# Shaping a nanobody against the phosphocarrier protein HPr

The target is HPr, a small phosphocarrier protein from Pseudomonadota. The surface that the nanobody covers is a largely helical patch, with nonpolar side chains in the middle and acidic ones along an edge. All structures and effects on binding described here are inferred by computation, and none has been observed in an experiment.

Target sequence: MIKKKLTITNQLGLHARASMKLHDLANRFESRVNIQTSTTCIDAKDILEIMSLAASKGSDITLTCDGPDEKSAINDISRLIENKFDEE

Starting nanobody: QVQLVESGGGLVQAGGSLRLSCAASGFTSPIIAMAWYRQAPGKEREWVAAIIPATGYTKYADSVKGRFTISRDNAKNTVYLQMNSLKPEDTAVYYCYVLADDSYWGQGTQVTVSA

Residues are numbered sequentially along each chain, without an antibody numbering scheme. In the starting model, the nanobody's Ala33, Tyr97 and Leu99 gather around HPr Met51, while its CDR2 loop covers HPr Leu48 and reaches the acidic Asp46 and Glu49. Every change below is in the nanobody, and each variant is built on, and compared with, the best design so far.

## The helical patch and its edges

The first variant combines Ala35Met, Tyr57Arg and Ser103Gln, and the calculation strongly disfavors it. Tyr57 originally hydrogen-bonds to HPr Asp46 and rests against that residue and Leu48, while Ala35 and Ser103 only graze the target. The variant has no reliable binding pose, so its new contacts cannot be read and no single change can be blamed.

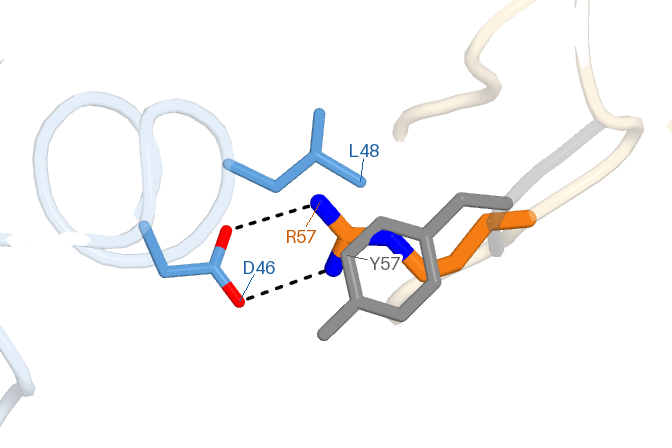
Tyr57Arg near HPr Asp46 and Leu48, with the old side chain in gray, the new one in orange and target residues in blue. The close-ups each come from a single predicted structure, whose polar contacts are dashed; only those that persist from model to model count as bonds in the text.

Leu99Asp is expected to reduce affinity sharply. In CDR3, Leu99 lies against HPr Ala16, Ile47 and Met51, whereas with aspartate the model finds no convincing complex. A likely reason is that a carboxylate must shed water to enter this nonpolar site and gets little in return.

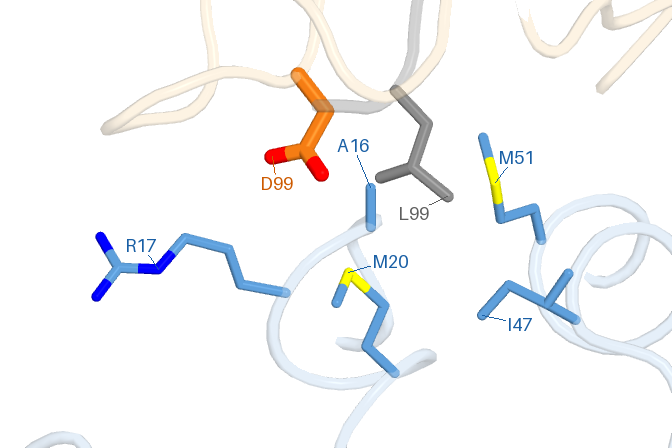
Leu99Asp near HPr Ala16, Ile47 and Met51.

Asp101Glu is expected to make little difference. The backbone of Asp101 hydrogen-bonds to HPr Arg17, while the longer glutamate holds no lasting contact, which suggests that this bond contributes little. The starting design remains the best so far.

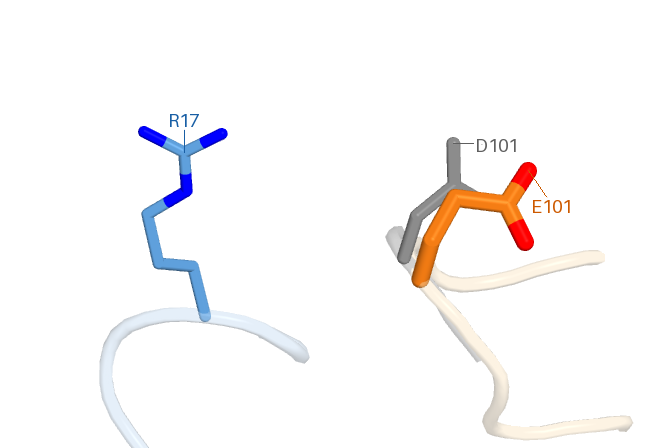
Asp101Glu near HPr Arg17.

## CDR3 and its neighbors

Ala35Met, Ala100Ser and Ser103Gln together are favored by the calculation, and all three are carried forward. Met35 reaches HPr Met51 and Ser52, where alanine merely brushed Met51. Ser100 gains a backbone-to-backbone hydrogen bond with HPr Ala16. Gln103, longer than serine, hydrogen-bonds to the backbone of HPr Leu12 and Ala55 and lies against Leu14 and Ala54.

The whole nanobody also shifts. Its Ile32 now meets HPr Ala16 and Met51, and its Tyr37 bonds to the backbone of HPr Ser52, while its Ala33 and Tyr97 draw away from Met51. Two of these changes were also in the first variant, so their effect evidently depends on what accompanies them.

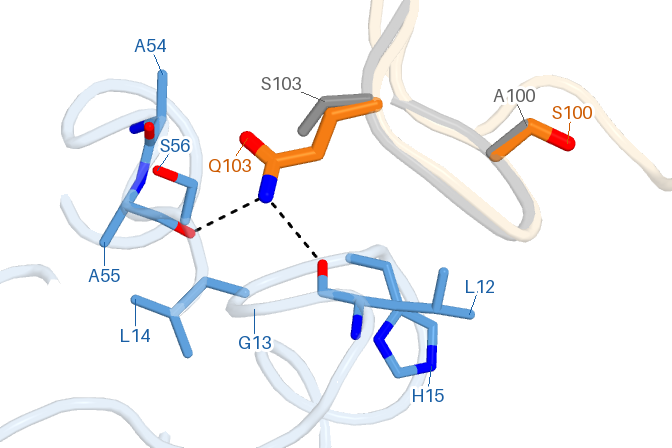
Ser103Gln and Ala100Ser near HPr Leu12, Leu14, Ala54 and Ala55, with the old binder laid onto the new pose.

Ile52Leu with Leu99Met is expected to enhance affinity, and this variant becomes the best design so far. Leu52 covers HPr Leu48 as isoleucine did, and Met99 keeps the leucine's partners in this pose, HPr His15, Ala16 and Met51. Nearby, Gln103 adds contact with HPr His15. Both changes preserve nonpolar character and may refine the fit, though the contacts do not show which matters.

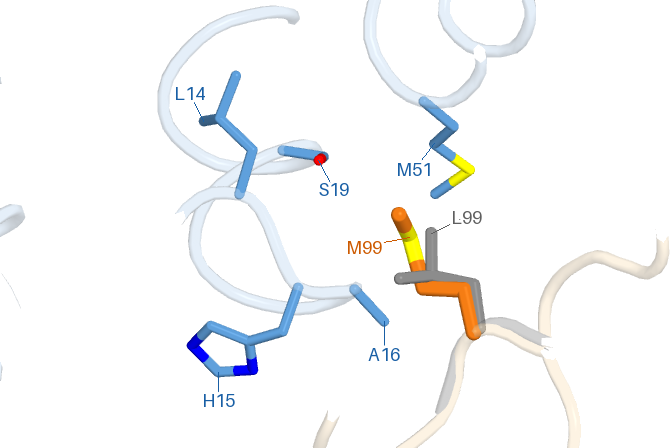
Leu99Met near HPr His15, Ala16 and Met51.

By the model, a variant with Tyr97Ala and Asp102Pro is much less likely to bind. Alanine loses the tyrosine's contact with HPr Ala54, and proline only skims HPr Leu12, against which Asp102 rested. Met99 also leaves HPr His15 and Ala16. Removing a large ring and constraining the backbone could each unsettle CDR3, and a few new contacts elsewhere do not compensate.

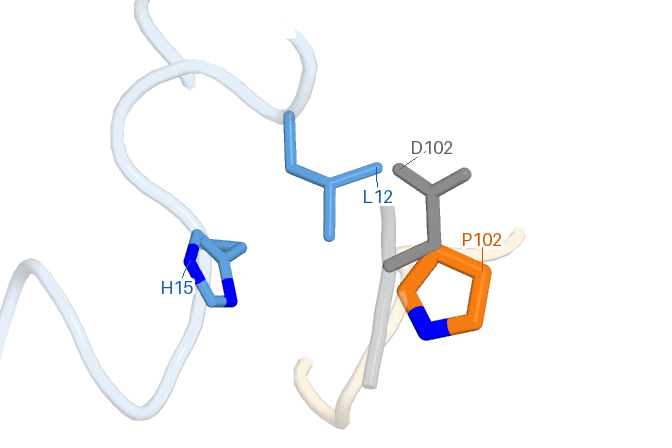
Asp102Pro near HPr Leu12 and His15.

Ala50Arg paired with Ser100Phe is expected to hurt badly. Ala50 sits against HPr Leu48, and Ser100 lies close enough to HPr Ala16 for their backbones to bond. With the larger residues, no dependable pose emerges. Crowding at either position is a plausible cause.

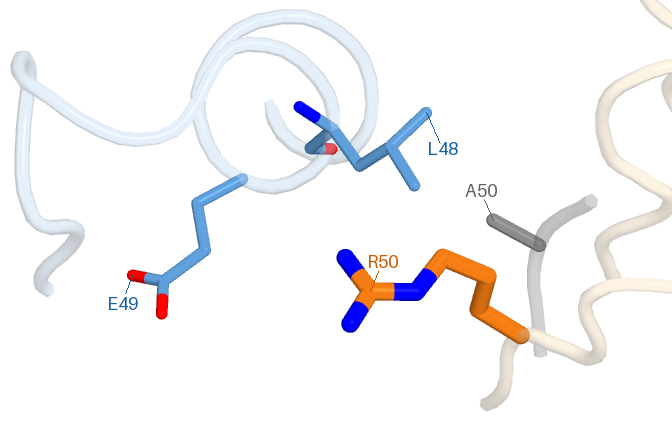
Ala50Arg near HPr Leu48 and Glu49.

The calculation heavily disfavors the combination of Ile32Tyr, Met99Val and Gln103Ile. Tyr32 still touches HPr Ala16 and Met51, but the shorter Val99 no longer reaches HPr His15. Isoleucine has no amide to replace the hydrogen bonds from Gln103 to the target backbone, and it makes only glancing contact with HPr Leu14 and His15. A looser hold on this loop of the target may explain the result.

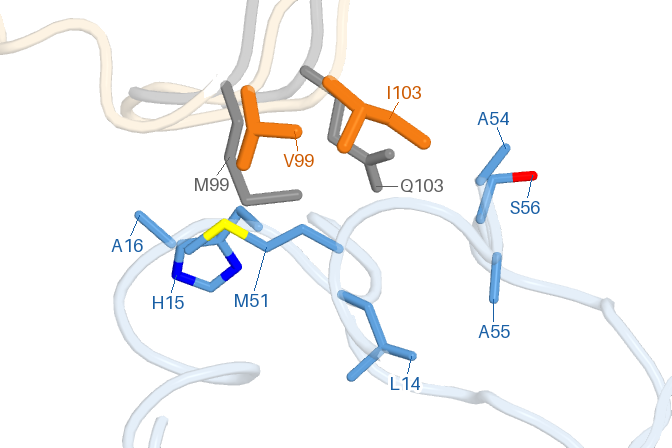
Gln103Ile and Met99Val near HPr Leu14, His15, Ala16 and Met51.

Ala33Glu alone makes binding far less likely in the model. Ala33 of CDR1 is in light contact with HPr Leu48 and Met51, and the glutamate variant cannot be placed with confidence. This light contact apparently does not mean there is room for a long, charged side chain beside these nonpolar residues.

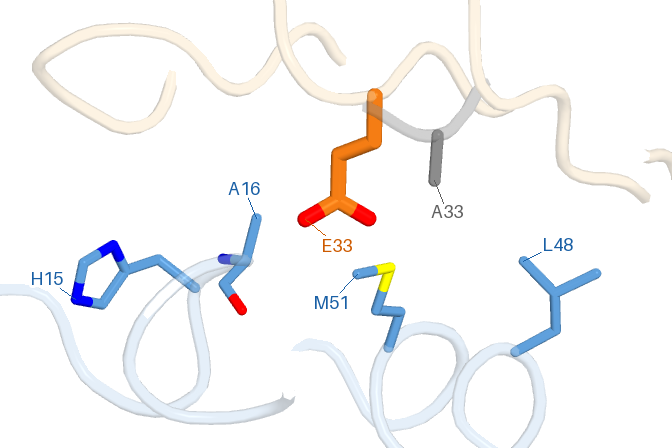
Ala33Glu near HPr Leu48 and Met51.

## The base of CDR3

Tyr97Ala with Ser100Asp is expected to reduce affinity greatly. Position 97 again loses HPr Ala54, and Asp100 stays only loosely near HPr Ala16, without the backbone hydrogen bond. The nanobody's Ile32, Met35 and Met99 each give up some contact too, suggesting that the disturbance spreads across the interface.

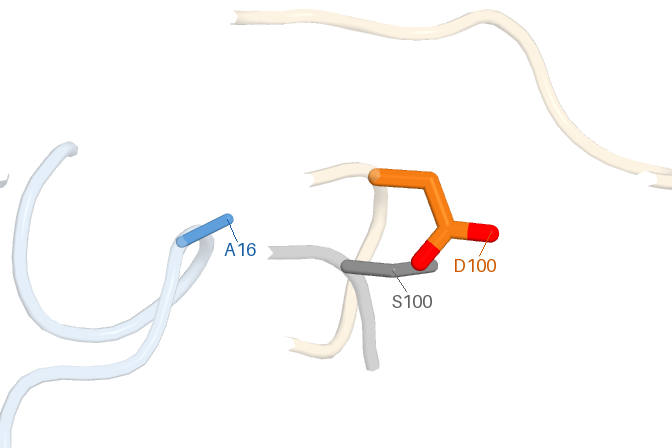
Ser100Asp near HPr Ala16.

Tyr97Phe is expected to help, and it joins the best design so far. The ring still lies against HPr Ala54, while Met99 gains contact with HPr Leu14 and Lys59 with HPr Asp46. Because only a hydroxyl is removed, the gain can be assigned to that difference. Perhaps the polar group is awkward to accommodate here, whereas the ring supplies useful nonpolar bulk.

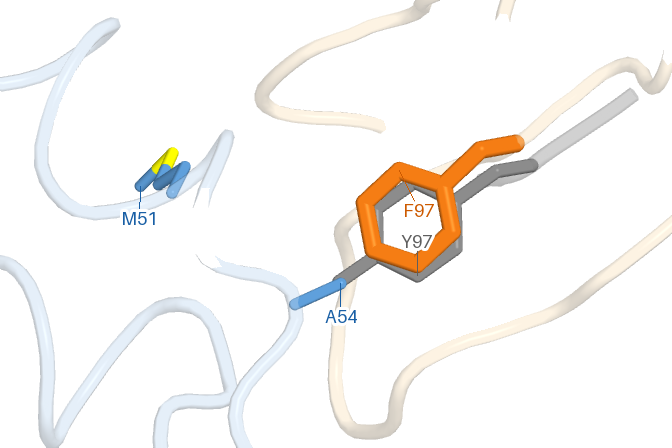
Tyr97Phe near HPr Met51 and Ala54.

Met35Ala and Phe97Tyr, both returns to starting residues, are strongly disfavored by the calculation. Ala35 loses HPr Ser52 and hardly reaches Met51, and Tyr97 moves from HPr Ala54 to Met51. The pose shifts toward the starting contacts, with Ala33 back on HPr Met51 and Ile32 off Ala16 and Met51. Since Tyr97 was compatible with the newer pose while Met35 was present, the methionine probably helps hold that arrangement.

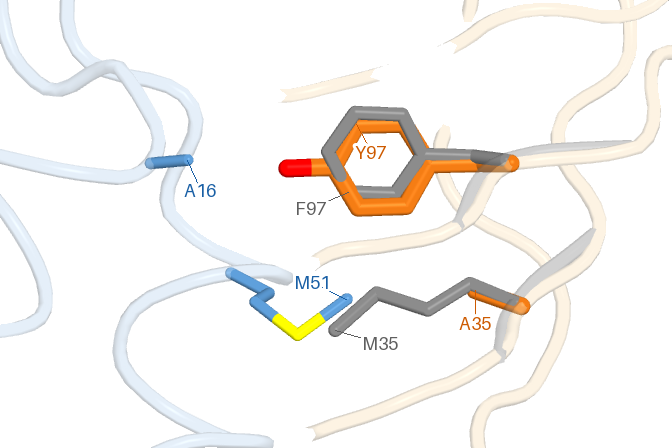
Met35Ala and Phe97Tyr near HPr Ala16 and Met51, with the old binder laid onto the new pose.

## The CDR2 and CDR3 flanks

With Pro53Val and Tyr57Arg, the nanobody is more likely to bind, by the model, and both changes are kept. Arg57 replaces the tyrosine's hydrogen bond to HPr Asp46 with a salt bridge and still lies along Leu48. Neither proline nor valine at position 53 makes a stable target contact, so any effect there is probably indirect. Elsewhere, Ile32 gains HPr Met20 and Lys59 eases off HPr Asp46.

The salt bridge is an appealing explanation, but the pair does not isolate it. All three changes from the first variant are now in the best design so far, showing that a poor combination need not rule out its members.

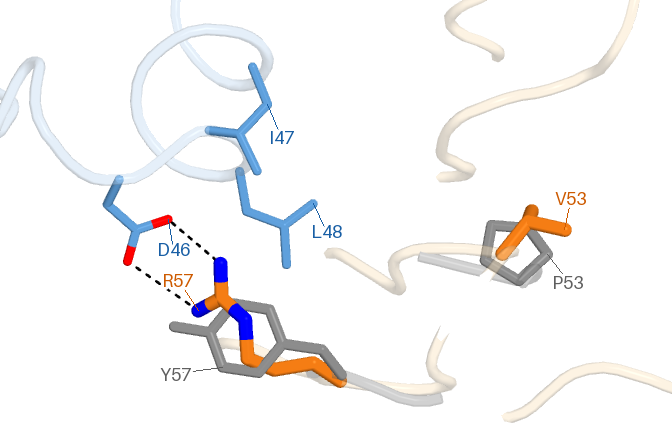
Tyr57Arg and Pro53Val near HPr Asp46, Ile47 and Leu48.

Asp102Glu together with Gln103Phe is expected to hurt considerably. Glu102 keeps the contact with HPr Leu12. Phe103 spreads over HPr Leu14, His15, Ala54, Ala55 and Ser56, but cannot form the glutamine's hydrogen bonds to the backbone of HPr Leu12 and Ala55. Broader contact seems a poor substitute for satisfying those polar groups, although Glu102 may share responsibility.

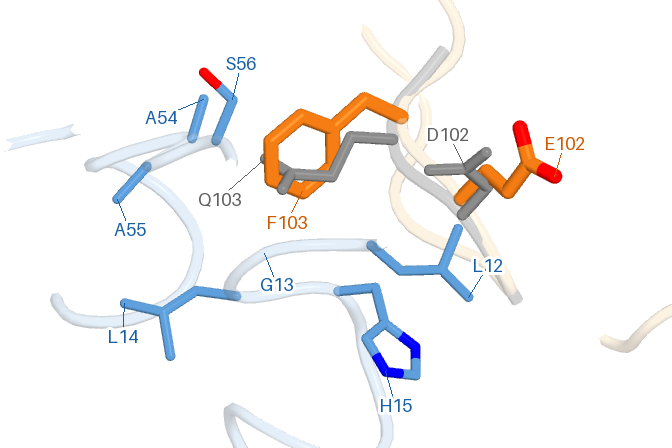
Gln103Phe and Asp102Glu near HPr Leu12, Leu14, His15, Ala54 and Ala55.

A variant carrying Leu52Val, Phe97Leu and Gln103Met is expected to lose much of its affinity. It shortens the side chain on HPr Leu48, removes the ring on HPr Ala54 and takes away the amide that bonds to the target backbone. No credible pose results, so these effects cannot be separated.

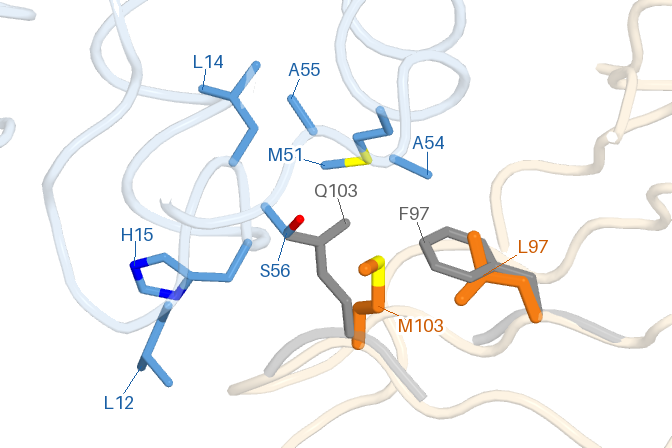
Gln103Met and Phe97Leu near HPr Leu12, Met51, Ala54 and Ala55, with the variant laid onto the earlier design's pose.

Arg57Glu is about neutral in the calculation, and Arg57 stays. Glutamate keeps the contact with HPr Leu48 but replaces the salt bridge with a negative charge close to HPr Asp46. Tolerance of this reversal argues that the salt bridge is not essential. Tyrosine, arginine and glutamate all lie against HPr Leu48, which may matter more than their charge.

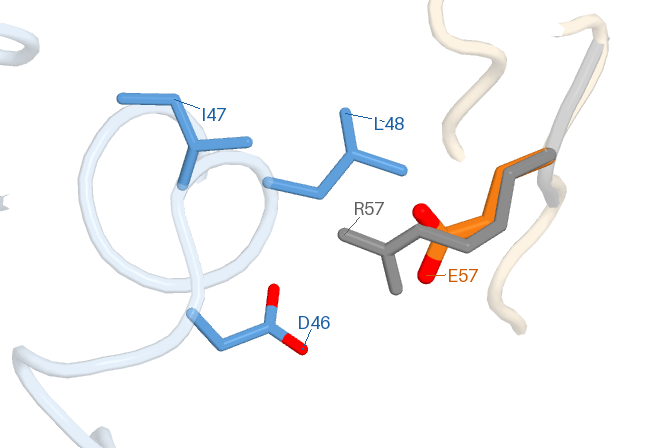
Arg57Glu near HPr Asp46, Ile47 and Leu48.

## The nonpolar center

Phe97Leu combined with Ser100Asp leaves the nanobody much less likely to bind in the model. Leu97 scarcely reaches HPr Ala54, and Asp100 again lacks the backbone bond to HPr Ala16. Met99 loses HPr Leu14 and His15, and Ile32 loses HPr Met51. This resembles the earlier variant with Ala97 and Asp100, so the smaller side chain, the aspartate or both may be at fault.

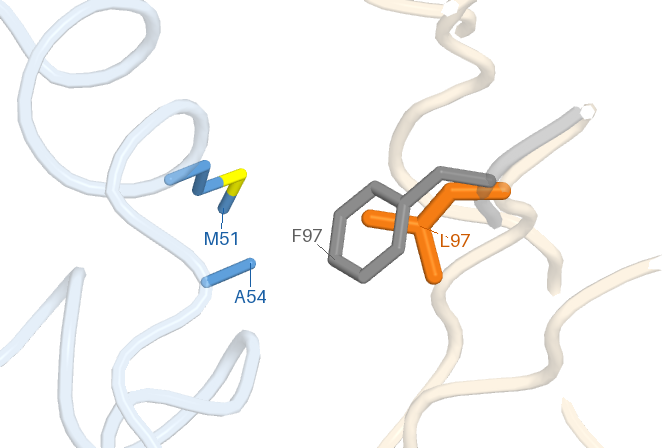
Phe97Leu near HPr Met51 and Ala54.

The calculation strongly disfavors Met35Ala, Arg57Tyr and Met99Leu together. These changes replace both methionines that flank HPr Met51, along with the arginine at HPr Asp46, and leave the pose unresolved. All three residues belonged to the starting design, but they appear not to suit the interface as it now stands.

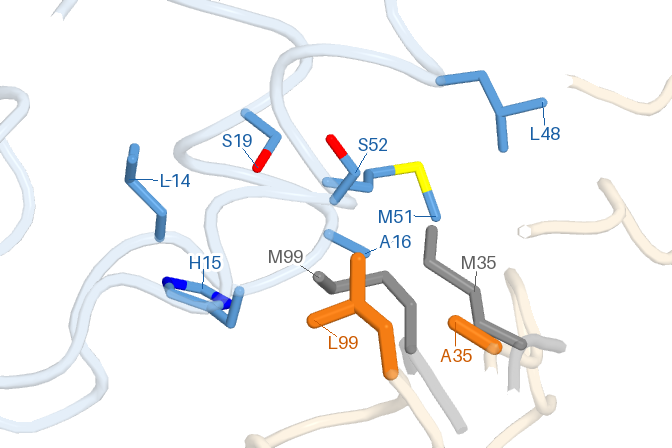
Met99Leu and Met35Ala near HPr Leu14, His15, Ala16, Met51 and Ser52.

Ile32Leu with Ser100Thr is expected to reduce affinity substantially. Leu32 keeps HPr Ala16 and Met51 but loses Met20, while Thr100 preserves the backbone bond to HPr Ala16. Met99 slips off HPr Leu14 and Asp102 off HPr Leu12, although Glu44 gains a hydrogen bond to HPr Ser38. These modest differences do not fully explain so large a drop, but side-chain branching may matter near HPr Ala16.

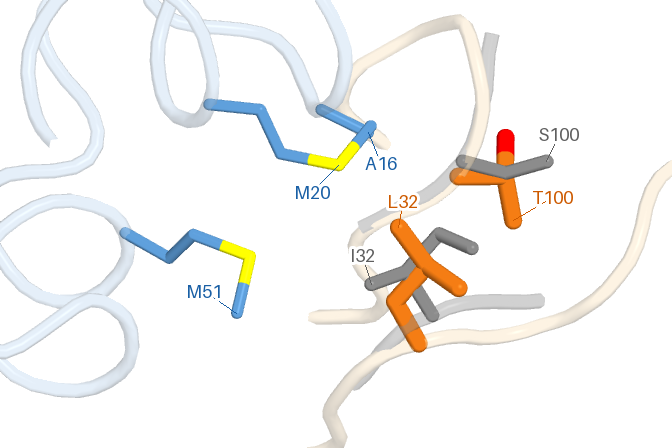
Ile32Leu and Ser100Thr near HPr Ala16, Met20 and Met51.

## The assembled interface

The best design overall is the one reached with Pro53Val and Tyr57Arg, which also carries Ala35Met, Ile52Leu, Tyr97Phe, Leu99Met, Ala100Ser and Ser103Gln. The calculation favors it far above the starting nanobody and models its interface with confidence.

Final nanobody: QVQLVESGGGLVQAGGSLRLSCAASGFTSPIIAMMWYRQAPGKEREWVAAILVATGRTKYADSVKGRFTISRDNAKNTVYLQMNSLKPEDTAVYYCFVMSDDQYWGQGTQVTVSA

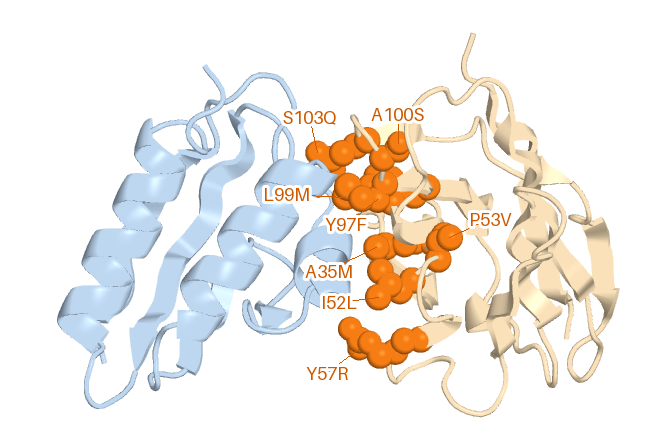
The whole final complex, with HPr in pale blue, the nanobody in pale orange and the side chains that differ from the start as orange spheres.

## What HPr wants from a binder

The predictions favor nonpolar side chains around HPr Met51, supplied by the nanobody's Ile32, Met35 and Met99, with Met99 also covering HPr Leu14, His15 and Ala16. At position 97 they prefer phenylalanine to tyrosine against HPr Ala54. The nanobody's Ala50 and Leu52 cover HPr Leu48, and its framework residues Tyr37 and Trp47 meet HPr Ser52.

Beside this center, the predictions favor designs that hydrogen-bond to the target backbone, with a small serine at position 100 next to HPr Ala16 and a glutamine at 103 reaching HPr Leu12 and Ala55. The nanobody's Arg57 and Lys59 complement the target's acidic edge, although position 57 tolerates the opposite charge and position 101 accepts either acidic residue.

The clearest changes to avoid are acidic side chains at nanobody positions 33 and 99, each strongly disfavored on its own. Evidence from combined changes also argues against shrinking 35 or 97, enlarging 50 or 100, and replacing the amide at 103 with a nonpolar side chain.